# A nanobody against a Deltaproteobacteria nucleotidyltransferase domain

A methionine at the end of a helix is the landmark of this site, with aspartates just before it, a proline-containing loop just after, and an arginine-bearing helix nearby. The target is a nucleotidyltransferase domain-containing protein from a Deltaproteobacteria bacterium.

Target sequence: MRDALQGPALHRAIARVVARHLDPRAHRVWIVGSEATGTALPGSDVDVALEGPAPVDLERLARLRSDLDMLPTLRGFDLVDLRRTSEGFRREALRVAIPLELSASG

Starting nanobody: EVQLVESGGGLVQPGGSLRLSCAASGGTIETLTIGWFRQAPGKEREFVAAIYVLFDETAYADSVKGRFTISADNSKNTAYLQMNSLKPEDTAVYYCAKIFRGVPDDWGQGTLVTVSS

Computed backbone of the complex, before any changes:
Amino acid sequence: MRDALQGPALHRAIARVVARHLDPRAHRVWIVGSEATGTALPGSDVDVALEGPAPVDLERLARLRSDLDMLPTLRGFDLVDLRRTSEGFRREALRVAIPLELSASG
Amino acid sequence: EVQLVESGGGLVQPGGSLRLSCAASGGTIETLTIGWFRQAPGKEREFVAAIYVLFDETAYADSVKGRFTISADNSKNTAYLQMNSLKPEDTAVYYCAKIFRGVPDDWGQGTLVTVSS
């Protein structure tokens, strides 16, 4: 099934969503998991990891997740704040990752 | 729970235009993502266009880019698909749906578009 948003266009849309909720100069965002390695199965979720100077407030993470869920794509999303994960998880998640540019607004 | 009703389908010659409507009731479209899909006889239903209304974020299938425009009018609680430069291969039943977490649901009944000379 052809997806509404996919590839680089989807990645840019994710970046726009993140930039609406978090300071682009203080946070980094990556695509991780199967999307990043190019092994994603059709319809699988897109794994998104973020990291700032401190853990993002849980309410803000929930609003960010809700905004991602509304993107005009046939893919779902999993969102993780690397400040809330173990060091081992962080290292493994970032082993193969596609960094996203958040500076579209400035 | 939002109910969606499509309208505006019909018979049109190649090169012509039609505007489809997806009228919503039971909730506002402003915070929704509305998608248009189509199904030609003997084929799978395929994505056409979608809009996340609140932020005017849109996406289009490659086959319709430059010819179709999706939009929404919050005052009428309705999404639209403006179809220009229609081709025989655009012939299909067109459906609108709500999209959440990549899953379309709350489908309308469909409206038939036939492009034929």
């Amino acid at each position: 099934m052809r997806d509404a948003l996919q590839g680089p266009a989807l990645h840019r849309a994710i970046a726009r969503v993140v930039a609406r909720h978090l300071d682009p100069r203080a946070h980094r965002v990556w695509i991780v998991g199967s999307e990043a390695t190019g092994t994603a199965l059709p319809g699988s979720d897109v794994d998104v990891a973020l990291e700032g100077p401190a853990p993002v407030d849980l309410e803000r993470l929930a609003r960010l997740r809700s905004d991602l869920d509304m993107l005009p794509t046939l893919r779902g999303f999993d969102l993780v704040d690397l400040r809330r994960t173990s060091e081992g998880f962080r290292r493994e998640a970032l082993r193969v990752a596609i960094p996203l540019e958040l500076s579209a607004s400035g | 729970e939002v109910q969606l009703v499509e309208s505006g389908g019909g018979l049109v010659q190649p090169g012509g235009s039609l505007r489809l409507s997806c009228a919503a009731s039971g909730g506002t479209i402003e915070t929704l993502t509305i998608g248009w899909f189509r199904q030609a006889p003997g084929k799978e239903r395929e994505f056409v266009a979608a809009i996340y209304v609140l932020f005017d974020e849109t996406a289009y299938a490659d086959s319709v880019k430059g010819r179709f425009t999706i939009s929404a009018d919050n005052s009428k609680n309705t999404a639209y698909l403006q179809m220009n430069s229609l081709k025989p291969e655009d012939t299909a039943v067109y459906y609108c749906a709500k999209i959440f977490r990549g899953v379309p649901d709350d489908w309308g009944q469909g409206t038939l578009v036939t492009v034929s000379s």

Every structure and effect on binding described here is computed, not measured. Each candidate is made from the parent, meaning the best design so far, and all mutations are in the nanobody.

## The loops around target M70

The first candidate is Y52V+R101V. In CDR2, Y52 hydrogen-bonds to target D67 and rests on that methionine, M70. In CDR3, R101 holds target D69 through a salt bridge and a backbone hydrogen bond, though it lies near the target's like-charged R65. The calculation strongly disfavors the pair. No reliable pose emerges, perhaps because both polar links to the aspartates go at once.

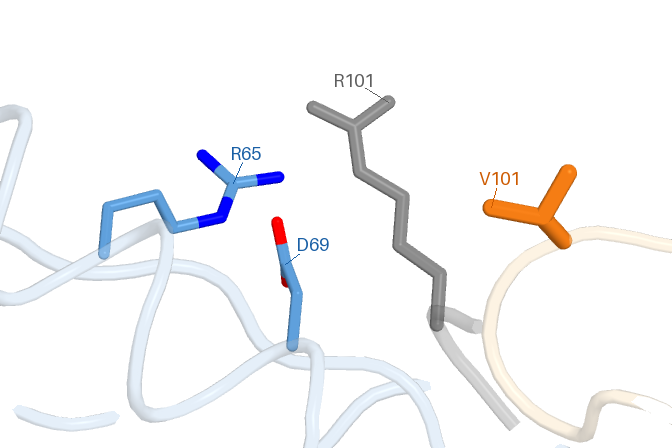
R101V laid onto the parent's pose near target R65 and D69, with the old side chain gray, the new one orange and target residues blue. In every panel, a dashed line is a polar contact in that particular model; a bond that most other predictions lack is treated as absent in the text.

T31M+F100R changes a CDR1 threonine that grazes target M70 and a CDR3 ring lying against target D69 and M70. By the model, this candidate is far less likely to bind. It cannot be placed with confidence; losing the ring's packing is a plausible cause, though neither mutation is tested alone.

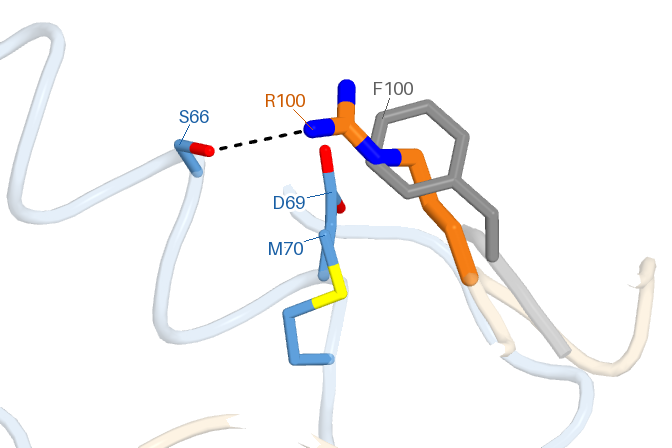
F100R beside target S66, D69 and M70.

## CDR2 and the arginine-bearing helix

F55Y adds a hydroxyl to a CDR2 ring that leans on target R20. The calculation favors it, and it becomes the parent. Y55 keeps that contact, while framework F37 and A61 pick up target M1 and D3, respectively. Tyrosine may suit these polar surroundings better, although no new hydrogen bond appears at this stage.

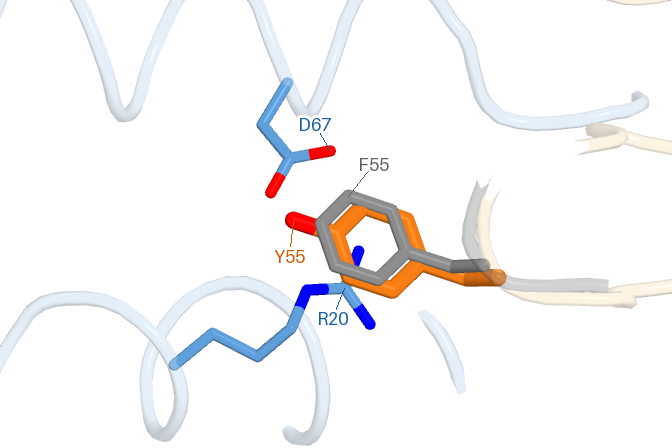
F55Y with target R20 and D67.

Next comes E57I+I99L+F100Y. E57 in CDR2 forms salt bridges with target R16 and R20 and touches P72, I99 in CDR3 skims target M70 and T73, and F100 covers target D69 and M70. The result is far more likely to bind, by the model, and all three mutations carry forward. I57 sits against target A13 and L71, Y100 adds a hydrogen bond to target D69, and L99 stays peripheral. Nonpolar packing may be worth more here than salt bridges that compete with water, but the credit belongs to the trio.

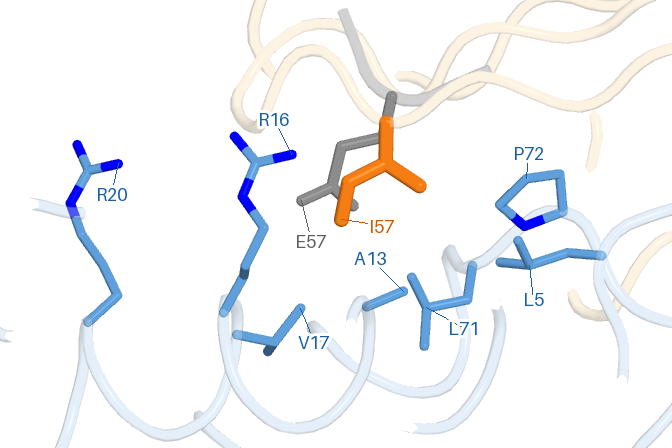
E57I among target A13, R16, R20, L71 and P72.

T33L+I57L+G102I alters that contact with target A13 and L71, along with two hydrogen-bonding residues: T33 in CDR1 bonds to the backbone of target M70, and G102 in CDR3 pairs backbone to backbone with target T73. This combination is heavily disfavored by the calculation. There is no dependable pose to inspect, but leucine cannot replace threonine's hydroxyl, and isoleucine may hinder the backbone pairing.

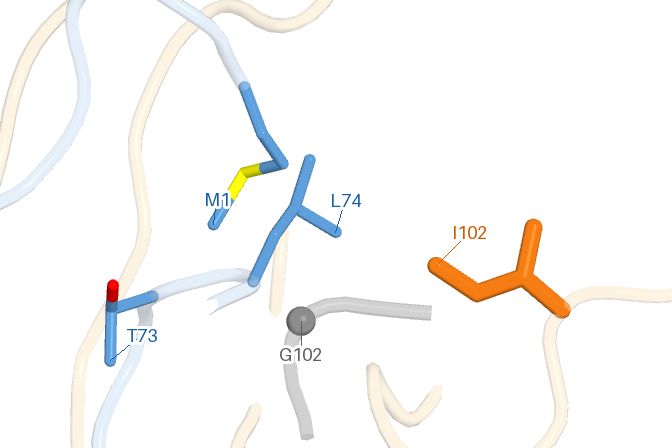
G102I laid onto the parent's pose near target M1, T73 and L74.

I57L alone moves the branch point of the side chain touching target A13 and L71. By the model, binding becomes less likely. L57 keeps target A13 but trades L71 for R16, suggesting that shape matters here as well as hydrophobicity.

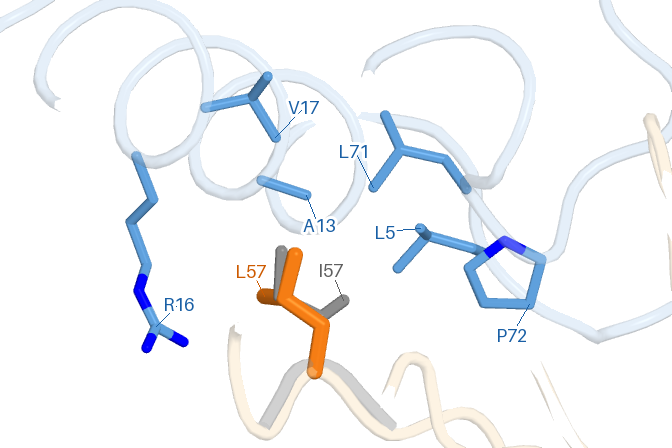
I57L with target A13, R16 and L71.

## CDR3 along target D69 and T73

In L54A+L99I+R101G, the two leucines have only glancing contacts, L54 with target R20 and L99 with target M1 and M70. R101 lies against target D69 and bonds to its backbone. The calculation strongly disfavors the set. G101 keeps the backbone bond without the packing, A54 has no stable partner, and the pose shifts, costing Y55 its contacts with target R16 and V17. A more flexible CDR3 could be responsible.

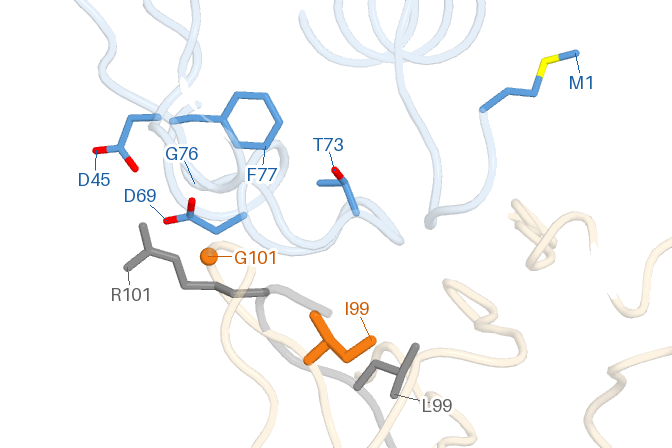
R101G and L99I near target M1, D45, D69 and T73.

R101V changes only that partner of target D69. This candidate is much less likely to bind, by the model. Valine retains both the backbone bond and the packing, so the contacts do not explain the drop. Arginine's positive charge near acidic target residues may be what is missed.

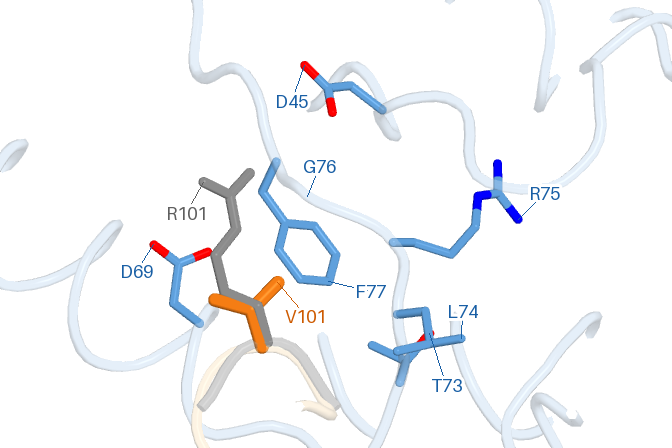
R101V with target D45, D69, T73 and F77.

G102E puts a side chain on the glycine paired with target T73. It is disfavored by the calculation, and by a wide margin. E102 merely brushes target L74, and both that pairing and R101's backbone bond to target D69 disappear. Glycine probably permits a close approach or a loop conformation that glutamate resists.

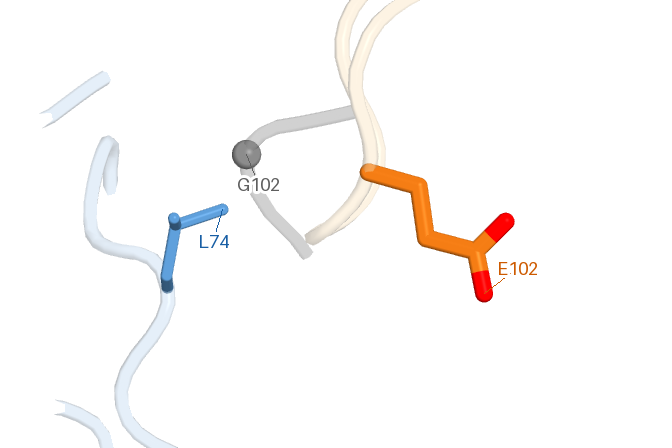
G102E near target L74, with the parent laid onto the new pose.

## CDR2 from target R20 to P72

I57Y+Y100T enlarges the residue against target A13 and L71 and shrinks the one on target D69 and M70. Binding is far less likely, by the model. With no trustworthy pose, crowding at binder position 57 and lost ring packing at 100 both remain guesses.

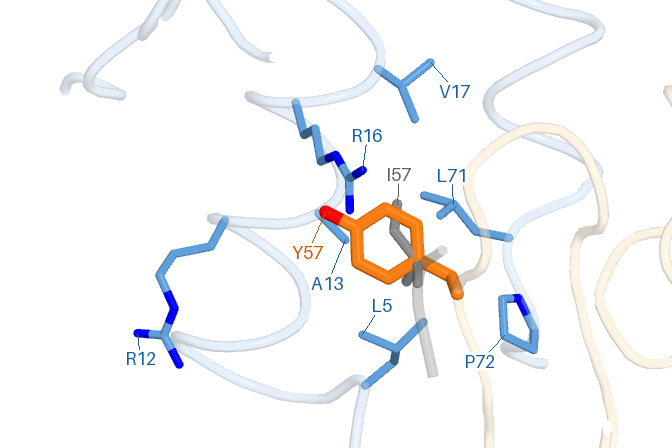
I57Y among target L5, A13, R16 and L71.

L54P replaces a leucine in light contact with target R20. The calculation has no real preference, so the parent stays. Proline touches the same arginine just as lightly, which suggests that the leucine side chain contributes little.

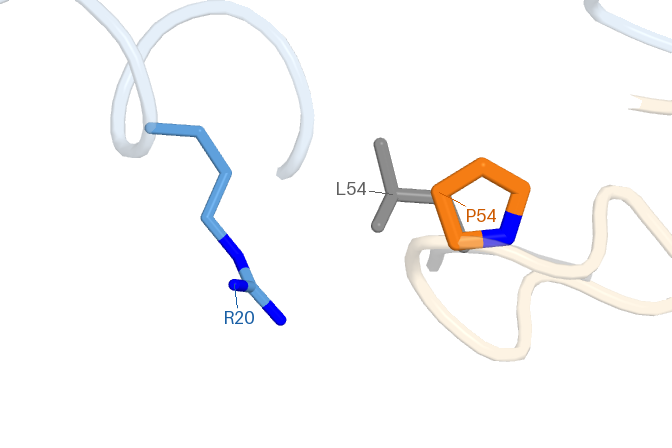
L54P beside target R20.

D56P+A59L+G102S involves D56, which grazes target R16; A59, which sits on target A4 and P72; and the glycine bonded to target T73. The calculation comes out strongly against it. P56 gains a backbone hydrogen bond to target R16 and L59 keeps alanine's partners, but framework F47 loses target M1 and A4. S102 bonds to target T73 through its side chain instead. Either the added bulk at 59 or the lost backbone pairing could be costly.

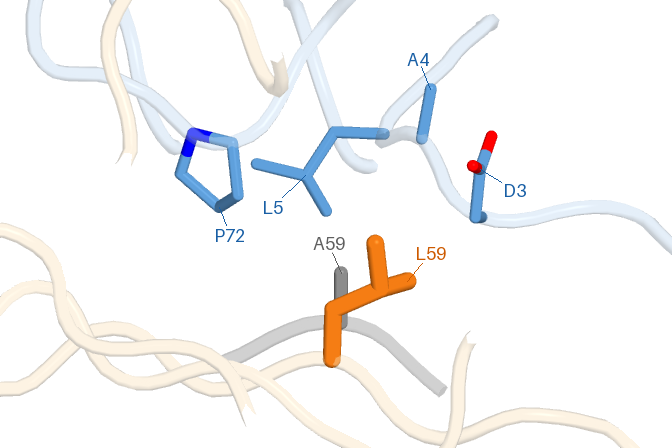
A59L with target D3, A4, L5 and P72.

Y52L+L54A removes a tyrosine that bonds to the backbone of target D67 and contacts D67, M70 and L71, and trims the leucine near target R20. By the model, this candidate is more likely to bind, and it takes over as parent. L52 keeps target M70 and L71, A54's backbone bonds to target R20, and I57 adds target R16. Smaller side chains may let CDR2 settle closer, though neither mutation is isolated.

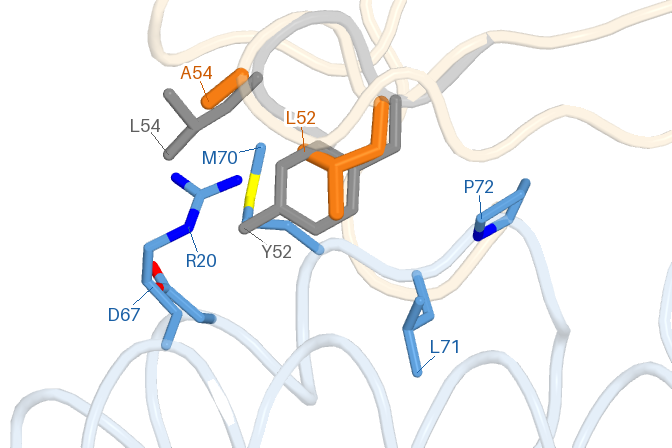
Y52L and L54A with target R20, D67, M70 and L71.

## The target loop from P72 to L74

A50Y+G102N enlarges two small residues, the CDR2 alanine against target P72 and the glycine opposite target T73. The pair is sharply disfavored by the calculation. No convincing pose results, possibly because these close contacts leave little room.

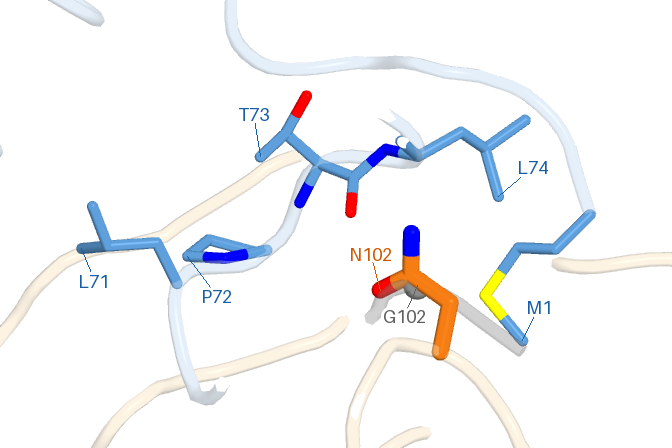
G102N near target M1, P72, T73 and L74.

L52Y+G102R restores tyrosine where leucine meets target M70 and L71, and replaces the glycine paired with target T73. The model makes binding much less likely. Y52 bonds to target D67, while R102 contacts target M1, T73 and L74 and bonds to the L74 backbone. These gains apparently fail to offset the lost backbone pairing, A50's lost contact with target P72 and Y55's lost bond to target H21.

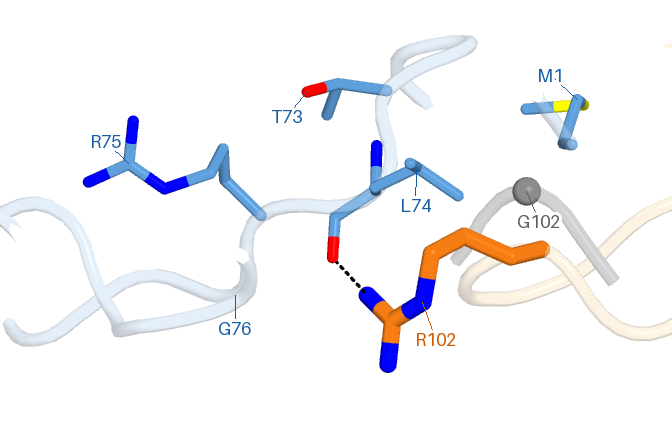
G102R with target M1, T73 and L74.

In A54V+Y100I+G102E, the old residues supply a backbone bond to target R20, ring packing on target D69 and M70, and the pairing with target T73. The calculation strongly disfavors this candidate. All three replacements make only faint contact, so the penalty may be shared.

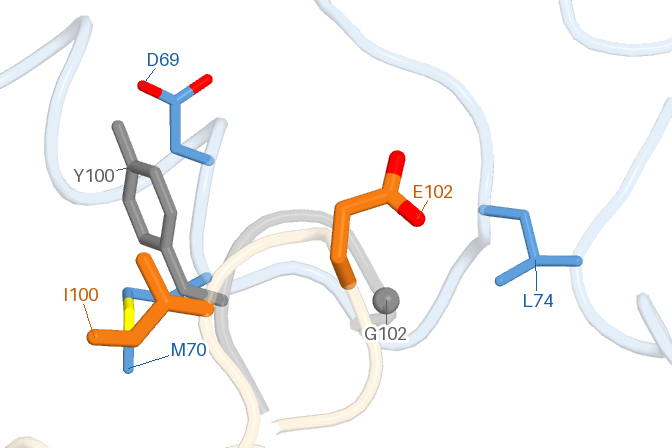
G102E and Y100I near target D69, M70 and L74, with the parent laid onto the new pose.

G102W swaps the backbone partner of target T73 for the largest side chain. It is less likely to bind, by the model. W102 spreads over target M1, P72, T73 and L74 but lacks the backbone bond; the added packing probably repays only part of that loss.

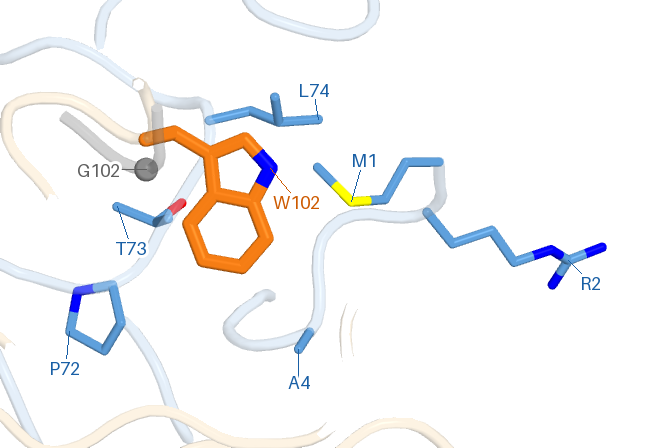
G102W against target M1, P72, T73 and L74.

## The interface as a whole

The best design is the Y52L+L54A candidate, which carries Y52L+L54A+F55Y+E57I+I99L+F100Y in all. By the model, it is far more likely to bind than the starting nanobody, and its interface is predicted with confidence.

Final sequence: EVQLVESGGGLVQPGGSLRLSCAASGGTIETLTIGWFRQAPGKEREFVAAILVAYDITAYADSVKGRFTISADNSKNTAYLQMNSLKPEDTAVYYCAKLYRGVPDDWGQGTLVTVSS

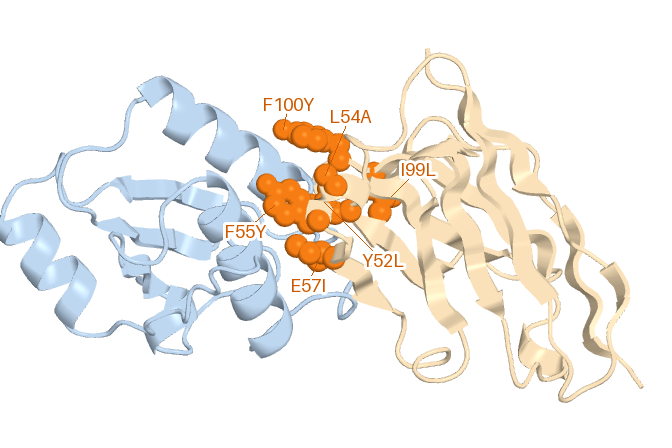
The whole final complex, with the target pale blue, the binder pale orange and side chains that differ from the start as orange spheres.

Along the target's arginine-bearing helix, the predictions favor tyrosine at binder position 55, which ends up against target R16, V17 and R20 and hydrogen-bonded to H21 and D67. They prefer isoleucine to leucine at 57, where it reaches target A13 and L71. Around target M70, they favor a hydrophobic L52, introduced together with a small A54, and retain T33's hydrogen bond and an aromatic ring at 100, though that evidence comes from combined mutations. Small A50 and A59 cover target P72, while framework F47 covers target M1 and A4.

In CDR3, the predictions favor keeping R101 and G102, whose backbones pair with target D69 and T73. They argue against trading that arginine for a small neutral residue, against every side chain tried at 102 even when it adds contacts, and more tentatively against extra bulk facing target P72.